# Tuning a minibinder against a CoA pyrophosphatase

The starting design is a 65-residue, three-helix minibinder, and its target is a CoA pyrophosphatase from Hoyosellaceae.

Target sequence: MTLSVDRALETIARHRPEPVDAPGMQAATALIVTREQDPRALFIRRAQRDGDRWSGHAALPGGKVSPADADRIATARREAHEETGVTGLATIGALDDIKGWFRTGVVTPVVFTIPEPPPLILEPSEVADADWIPLEMLADRAARTRHPYPRLGPWKAWTVPFGETGEPLIIWGLTYRILRRFLDLCR

Starting binder: DPALEEFLFQASAQIESAEEAKEFYKRFKRYVEEEGSEEARELLRELREAIREEWPEFFREHIER

This is the structural model for those sequences.
């Protein structure tokens, strides 16, 4: 299966996302894709606050809208910088908002590019680990797994070696939905 | 329980179809019936209402009670 990241980026650049006007938390995430011959995307492992052995959740950089943010693109850019130190992002556009069902909120996935992976400076209170995952690895069906939850699972997921330790990252939930949409656009 | 709420947010965000919502609703309802907590019952009611808002025709046919 051959990915066309350029096709996906062109589609997103022309896309006019439908805003979701819903009460609750307003947030944005940053899907950051390199312009390399074999593109990579930045993922993080969230820092865990209660000692959960799962070491927090797989996520994209992101967070809540701040009053000083001009728009959701600004939110995603600011949070990516605060959490990982990344700079030099070129905005492509946004995917459609995702509305949360419980404790209602809205997440806007913003898509950026960067020529190549820059050095990262992680904010340890927010981020346990970060790494650039090759999109070709995520397109390989061997990375597709099922995330087990007793009585409430399994869930479709990606599982990939991650970070310096190689401890697997399990991509499911919100991040799964965003990644699946982006990869669909790459086909 | 913040862990349960976070799990439900992630699970609901991954769901994109009425059929997936029905499957999750059935699993979570069973979970609530076995666990019995007031918090879990409240979250089940919220889940039920979210499905009703998102897919009202499907809800009437497959979930309404």
């Amino acid at each position: 299966m051959t990915l066309s990241v350029d096709r996906a980026l062109e589609t997103i650049a022309r896309h006019r996302p439908e805003p979701v006007d819903a009460p609750g938390m307003q947030a944005a995430t940053a899907l950051i894709v390199t312009r390399e011959q074999d593109p990579r995307a930045l993922f993080i492992r969230r820092a865990q606050r209660d000692g959960d052995r799962w070491s927090g959740h797989a996520a994209l950089p992101g967070g809540k809208v701040s009053p000083a943010d001009a728009d959701r693109i600004a939110t995603a850019r600011r949070e990516a910088h605060e959490e990982t130190g990344v700079t030099g992002l070129a905005t492509i556009g946004a995917l459609d908002d995702i509305k949360g069902w419980f404790r209602t909120g809205v997440v806007t996935p913003v898509v950026f590019t960067i020529p190549e992976p820059p050095p990262l400076i992680l904010e340890p209170s927010e981020v346990a680990d970060a790494d650039w995952i090759p999109l070709e690895m995520l397109a390989d069906r061997a990375a597709r797994t099922r995330h087990p939850y007793p009585r409430l699972g399994p869930w479709k997921a990606w599982t990939v070696p991650f970070g310096e330790t190689g401890e697997p990252l399990i991509i499911w939930g919100l991040t799964y939905r965003i990644l699946r949409r982006f990869l669909d656009l790459c086909r | 329980d913040p862990a349960l709420e976070e799990f439900l947010f992630q699970a609901s965000a991954q769901i994109e179809s009425a059929e997936e919502a029905k499957e999750f609703y059935k699993r979570f309802k069973r979970y609530v019936e076995e666990e019995g907590s007031e918090e879990a019952r409240e979250l089940l009611r919220e889940l039920r209402e979210a499905i009703r808002e998102e897919w009202p025709e499907f809800f009437r046919e497959h979930i309404e009670r």

The binder's first helix lies across the target's Trp101, Trp155, Trp172 and Leu174. Its second helix rests against the target loop bearing Arg151 and Leu152, and its third covers the target's Trp101 and Phe102.

Every structure and binding effect here, however plausible, is a prediction and not a measurement. Each variant is compared with the parent, meaning the best design so far, and all substitutions are in the binder.

## I15Y and A50Y

Q: The binder's Ile15 touches the target's Trp101 and Trp155, and its Ala50 also meets Trp101. What do two tyrosines do here?

A: Predicted affinity falls sharply, and the parent stays. Both tyrosines contact Trp101, and Tyr15 hydrogen bonds to it but loses Trp155. The rings may crowd Trp101, which also parts from the binder's Trp55.

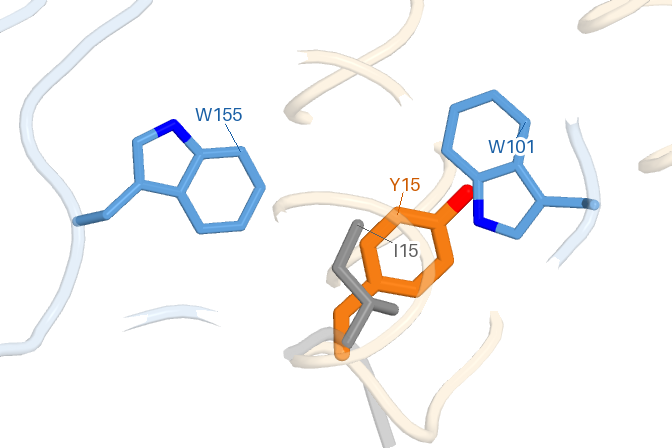
I15Y beside the target's Trp101 and Trp155, with the old side chain gray, the new one orange and target residues blue. These views use one predicted model apiece and draw its polar contacts as dashes; the text goes by what most predictions agree on, which may be fewer bonds.

## S12L, Q14W and I15F

Q: The binder's Ser12 touches the target's Trp101, Ile15 touches Trp101 and Trp155, and Gln14 hydrogen bonds to the backbone of Lys156 and Gly173. How do bulkier, hydrophobic replacements fare?

A: The set is predicted to be strongly deleterious and is dropped. No reliable binding pose emerges, so contacts cannot explain the result, though excess bulk is a reasonable guess.

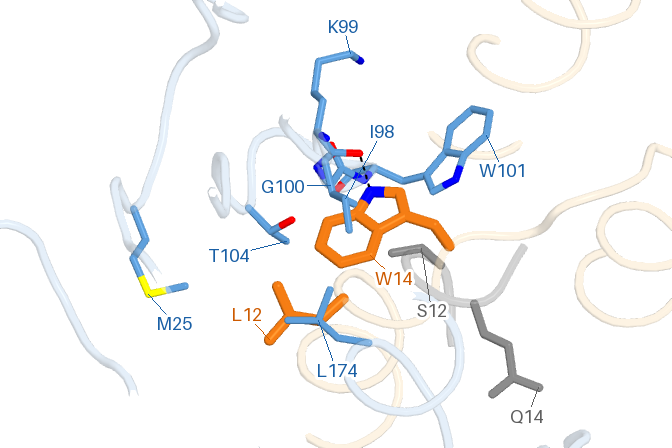
Q14W and S12L, with target residues including Ile98, Trp101, Thr104 and Leu174.

## E16M and F28A

Q: The binder's Glu16 lies against the target's Arg177 and forms a salt bridge with Arg180, while Phe28 rests on the target's Leu152. What follows from methionine and alanine?

A: Predicted affinity falls, so neither is kept. Met16 still meets Arg177 but cannot form the salt bridge, and Ala28 only grazes Leu152. Either loss could be responsible.

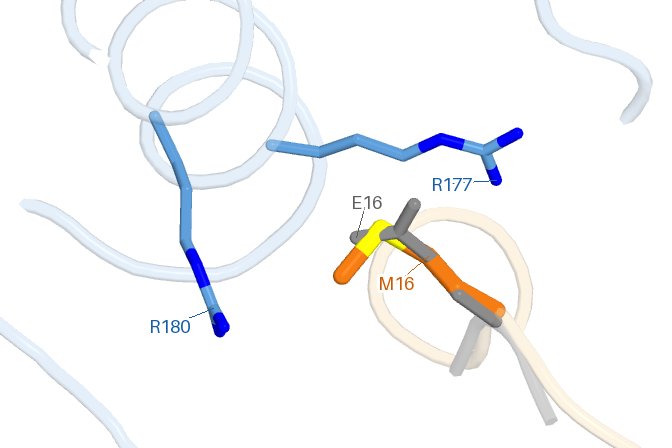
E16M with the target's Arg177 and Arg180.

## A13S and Y31R

Q: The binder's Ala13 touches the target's Leu174, and its backbone hydrogen bonds to Arg177. Tyr31 leans on the target's Arg151 and Leu152. What if both become more polar?

A: This pair is predicted to be deleterious and is set aside. Ser13 keeps alanine's contacts, but Arg31 hardly reaches the target, and the binder's Glu35 loses its salt bridge to Arg151. An arginine near Arg151 may bring repulsion.

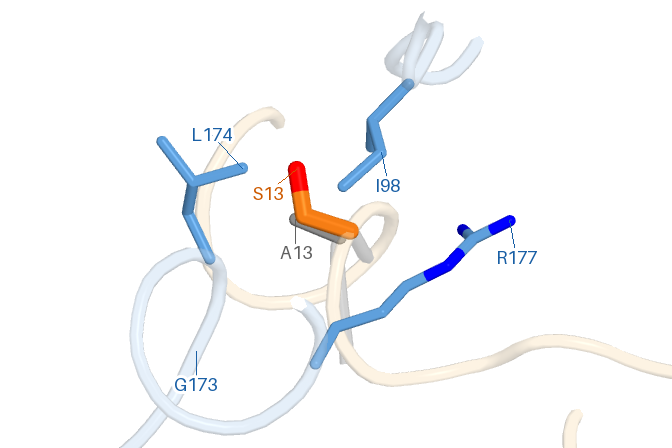
A13S among the target's Ile98, Gly173, Leu174 and Arg177.

## E35K and L47Y

Q: The binder's Glu35 pairs with the target's Arg151, and Leu47 sits against the target's Trp101 and Phe102. How do a reversed charge and a new ring behave?

A: The parent stays, because predicted affinity falls. Tyr47 retains both aromatic neighbors, while Lys35 finds no lasting partner. The broken salt bridge is a plausible cause, although it is not tested alone.

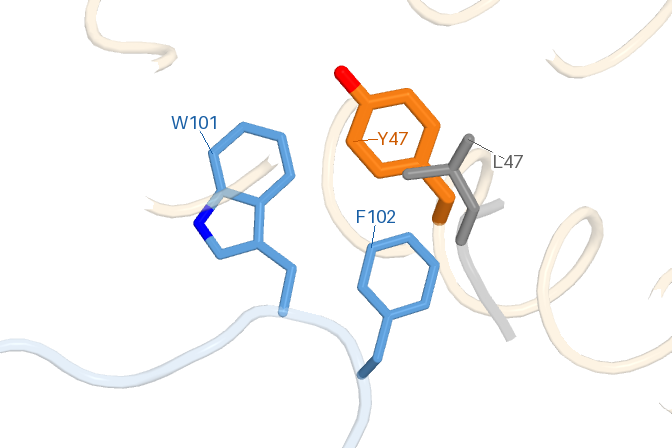
L47Y with the target's Trp101 and Phe102.

## Q14D and A50D

Q: Besides its hydrogen bonds, the binder's Gln14 lies against the target's Gly173 and Tyr176. Ala50 touches the target's Trp101. What happens with aspartate at both?

A: The variant is predicted to be deleterious and is discarded. Asp14 forms a salt bridge with the target's Lys156, and Asp50 hydrogen bonds to the backbone of its Phe102. However, the shorter Asp14 gives up glutamine's backbone bonds and Tyr176, which may outweigh those gains.

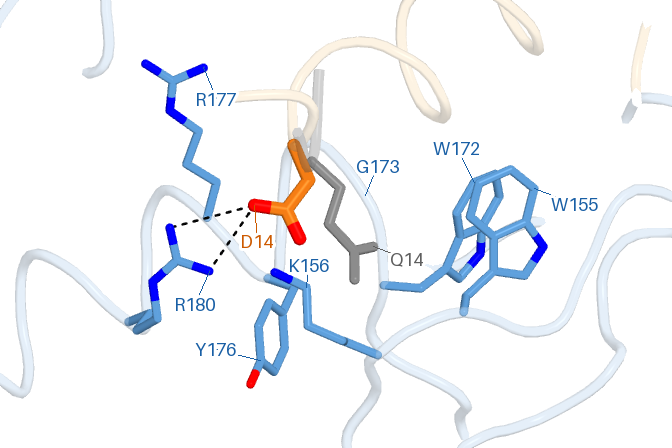
Q14D among target residues including Lys156, Gly173 and Tyr176.

## L8D, R27F and E35W

Q: The binder's Leu8 touches the target's Phe102, Arg27 hydrogen bonds to the backbone of Gly153 and Pro154, and Glu35 pairs with Arg151. What comes of replacing all three?

A: Predicted affinity falls steeply, leaving the parent in place. Asp8 leaves Phe102, Phe27 touches the loop without hydrogen bonding, and Trp35 has no stable contact. The binder shifts, pulling its Phe7 off the target's Trp155 and Trp172, perhaps because several anchors go at once.

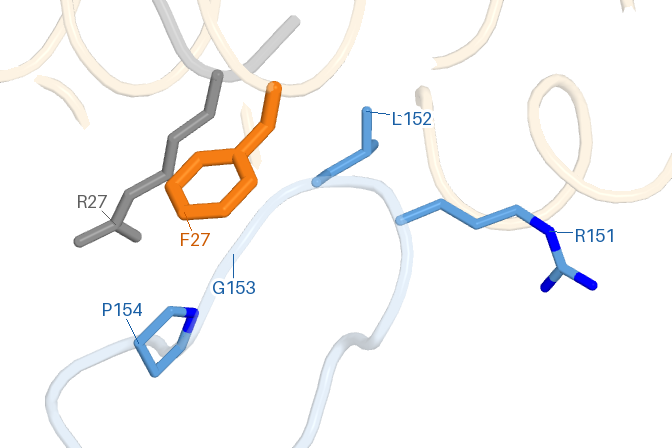
R27F beside the target's Arg151, Leu152, Gly153 and Pro154.

## Q14L and I51V

Q: The binder's Gln14 bonds to the target backbone at Lys156 and Gly173, and Ile51 touches the target's Trp101. What do leucine and valine change?

A: They are predicted to be neutral and are not carried forward. Leu14 nestles among the target's Trp155, Trp172, Gly173 and Tyr176, while Val51 still reaches Trp101. Hydrophobic contact may compensate for the lost hydrogen bonds.

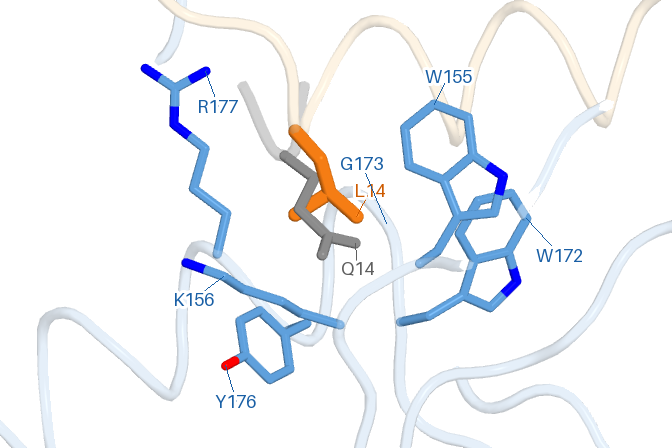
Q14L among target residues including Trp155, Trp172, Gly173 and Tyr176.

## E5K, L47F and A50E

Q: The binder's Glu5 has no regular partner, Leu47 meets the target's Trp101 and Phe102, and Ala50 meets Trp101. How does this trio fare?

A: Predicted affinity is essentially unchanged, and the parent stays. Lys5 brushes Phe102, Phe47 keeps leucine's neighbors, and Glu50 hydrogen bonds to the target backbone at Phe102 and Arg103. Weaker contacts at the binder's Gln14 and Ile15 may offset that gain.

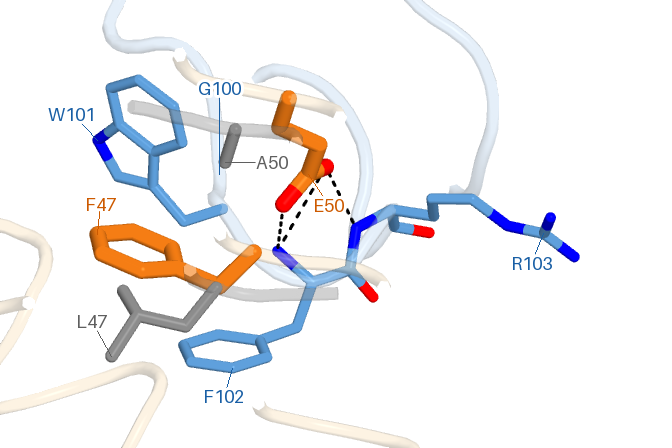
A50E and L47F beside the target's Gly100, Trp101, Phe102 and Arg103.

## S12T and A13F

Q: The binder's Ser12 touches the target's Trp101, and Ala13 touches its Leu174. What happens when both grow?

A: The pair is predicted to be beneficial and becomes the parent. Thr12 adds contact with the target's Phe102 and a hydrogen bond from its backbone to Trp101. Phe13 reaches the target's Ile98, Gly100 and Thr104 while keeping Leu174. The ring probably fills space that alanine leaves empty, though the two substitutions share the credit.

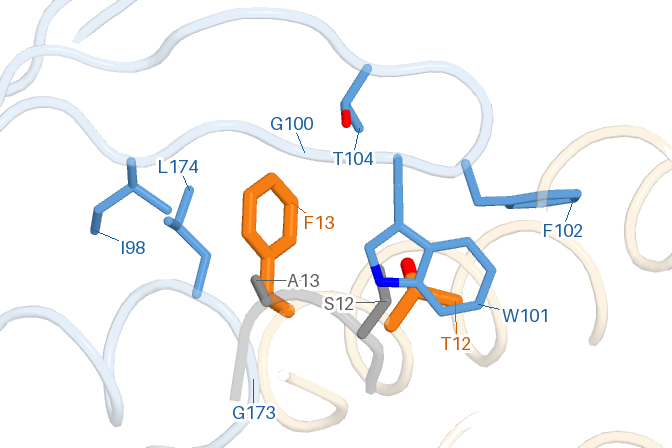
A13F and S12T with target residues including Ile98, Gly100, Trp101, Thr104 and Leu174.

## A50G, I51V and W55F

Q: In the new parent, the binder's Ala50, Ile51 and Trp55 all touch the target's Trp101, and Ala50 also meets Phe102. What happens when all three shrink?

A: Predicted affinity rises, and all three are carried forward. Gly50 makes little contact, Val51 now meets Phe102, and Phe55 touches both rings. The binder's Thr12 gains a backbone-to-backbone hydrogen bond with Trp101, suggesting that the extra room lets this target loop settle closer.

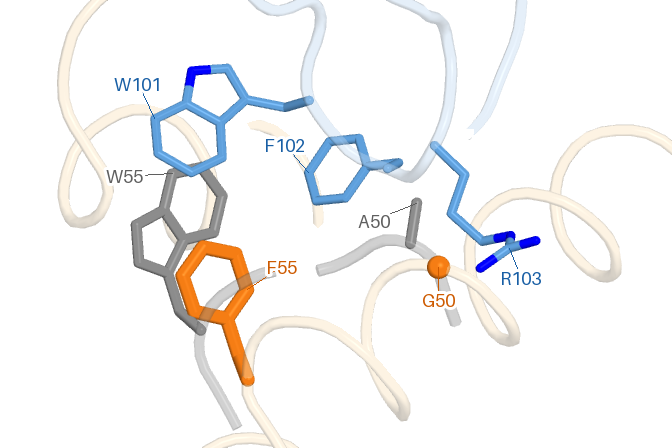
A50G and W55F with the target's Trp101, Phe102 and Arg103.

## E16R, E34L and F55Y

Q: The binder's Glu16 and Glu34 form salt bridges with the target's Arg180 and Arg151, respectively, while Phe55 touches its Trp101 and Phe102. How do these replacements compare?

A: Together they are predicted to be deleterious and are dropped. Both salt bridges disappear, and Tyr55 loses Phe102. Arg16 also puts positive charge against the target's Arg177, which is probably unfavorable.

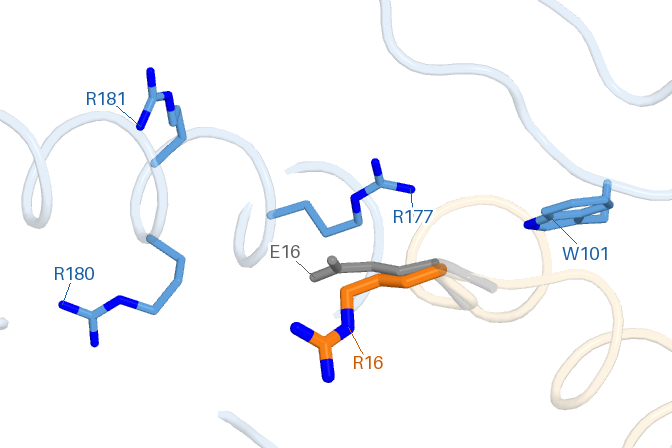
E16R with the target's Trp101, Arg177, Arg180 and Arg181.

## L4V, E6Y and F13W

Q: The binder's Leu4 grazes the target's Tyr149, and Glu6 hydrogen bonds to His57. Phe13 now occupies a pocket lined by target residues including Met25, Ile98, Val107 and Leu174. What do valine, tyrosine and tryptophan do?

A: Predicted affinity falls, and the parent stands. Val4 and Tyr6 keep the old contacts, and Trp13 adds the target's Val106. The cause is unclear, but the larger ring may displace the helix, since the binder's Phe9, Gln10 and Thr12 all lose contacts.

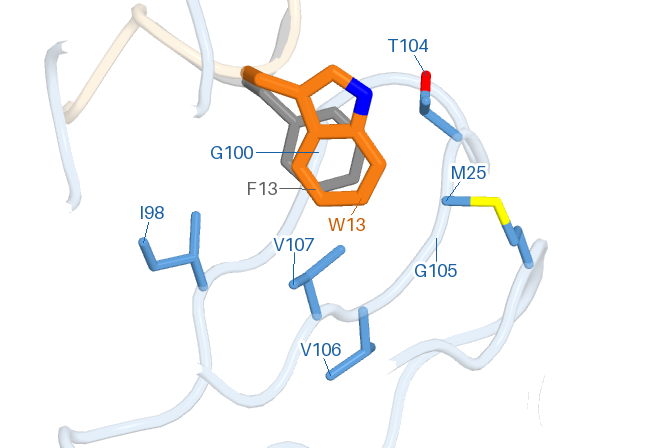
F13W among target residues including Met25, Ile98, Val106 and Val107.

## F13Y and G50W

Q: The binder's Phe13 sits in that pocket, and Gly50 skims the target's Phe102 and Arg103. What do an added hydroxyl and an indole ring bring?

A: The variant is predicted to be deleterious and is not kept. Tyr13 hydrogen bonds to the backbone of the target's Gly105 but loses Met25 and Ile98. Trp50 lies against Phe102 and Arg103, while the binder's Glu54 loses its salt bridge to the target's Lys99. Poorer pocket fit or crowding by Trp50 could explain it.

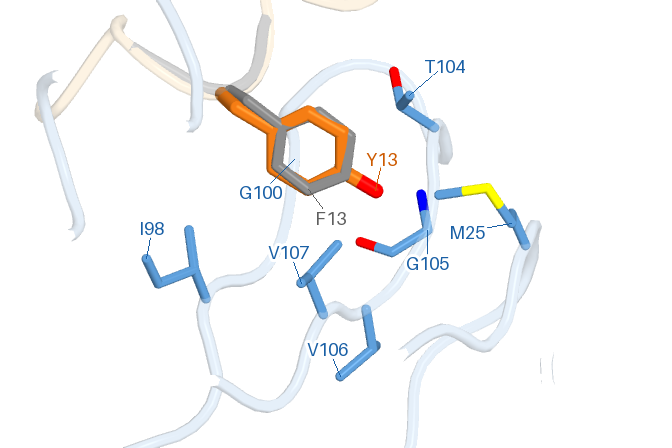
F13Y among target residues including Met25, Ile98, Gly105 and Val107.

## L4M, A11I and F13M

Q: The binder's Leu4 grazes the target's Tyr149, Ala11 touches Trp155, and Phe13 fills the pocket. How does an all-aliphatic set fare?

A: Predicted affinity falls, so the parent remains. Met4 meets Tyr149 more fully and Ile11 adds the target's Trp172, but Met13 loses the target's Met25, Lys99 and Thr104. A flexible chain may fill the pocket less well than a flat ring.

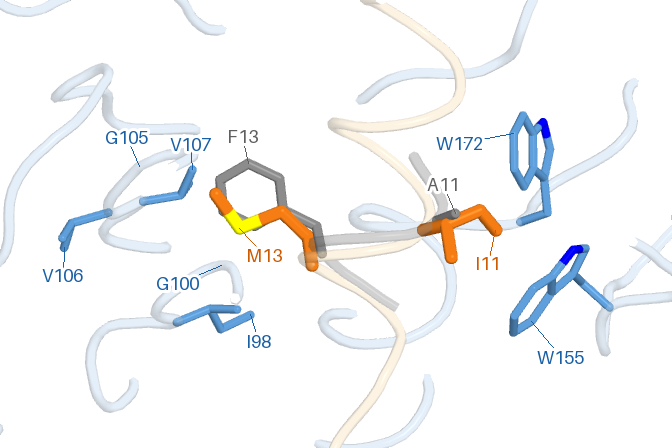
F13M and A11I with target residues including Ile98, Val107, Trp155 and Trp172.

## F9V and K26E

Q: The binder's Phe9 touches the target's Met25, Thr104 and Leu174, while Lys26 has no consistent contact. What follows from valine and glutamate?

A: These substitutions are predicted to be deleterious and are left out. Val9 keeps Thr104 and meets the target's Phe102, but loses Met25 and Leu174. Glu26 stays clear of the target, making the missing ring the likelier cause.

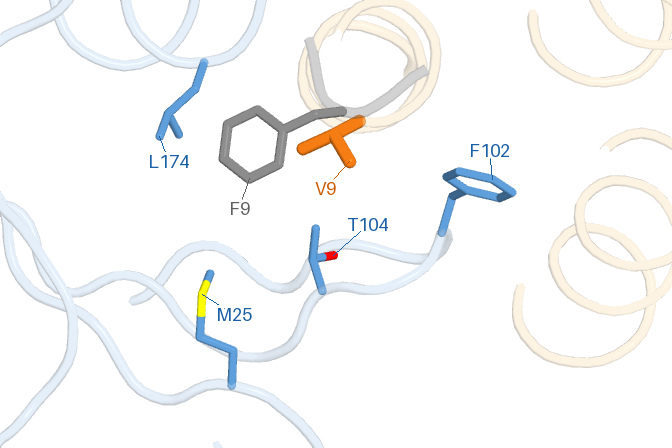
F9V with the target's Met25, Phe102, Thr104 and Leu174.

## The resulting design

The best design carries S12T, A13F, A50G, I51V and W55F. Its predicted affinity is far above that of the start, and its interface is modelled with confidence.

Final binder: DPALEEFLFQATFQIESAEEAKEFYKRFKRYVEEEGSEEARELLRELREGVREEFPEFFREHIER

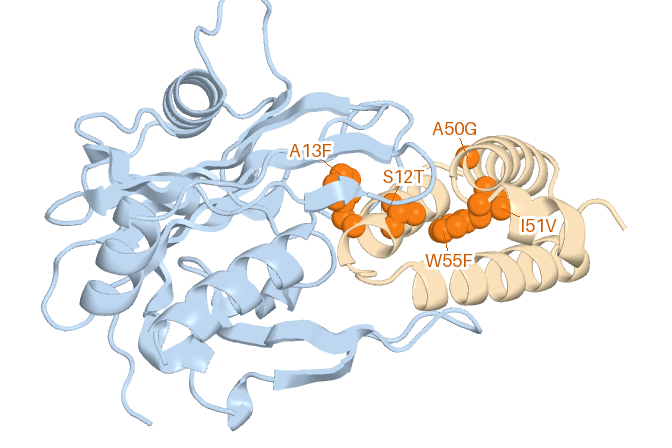
The whole final complex, with the target pale blue, the binder pale orange and side chains that differ from the start as orange spheres.

## What this target wants from a binder

Most substitutions are tested in groups, so individual preferences are inferences. The predictions favor a first helix anchored by phenylalanines: Phe13 in the target pocket around Ile98, Val107 and Leu174, Phe9 beside it, and Phe7 against the target's Trp155 and Trp172. Variants with tryptophan, tyrosine or methionine at binder position 13 all fall short of the phenylalanine parent.

Around the target's Trp101 and Phe102, the predictions favor the binder's compact set of Thr12, Ile15, Gly50, Val51 and Phe55. Binder position 14 suits glutamine, which bonds to the target backbone, and appears to tolerate leucine.

At the edges, they favor acidic binder residues facing the target's positive charges: Glu16 for Arg180, Glu34 and Glu35 for Arg151, and Glu54 for Lys99. The binder's Arg27, Phe28 and Tyr31 hold the target loop around Leu152.

The predictions argue against aromatic rings at binder positions 14, 15 and 50, reversed charges at 16 and 35, and trimming Phe9 or Phe28.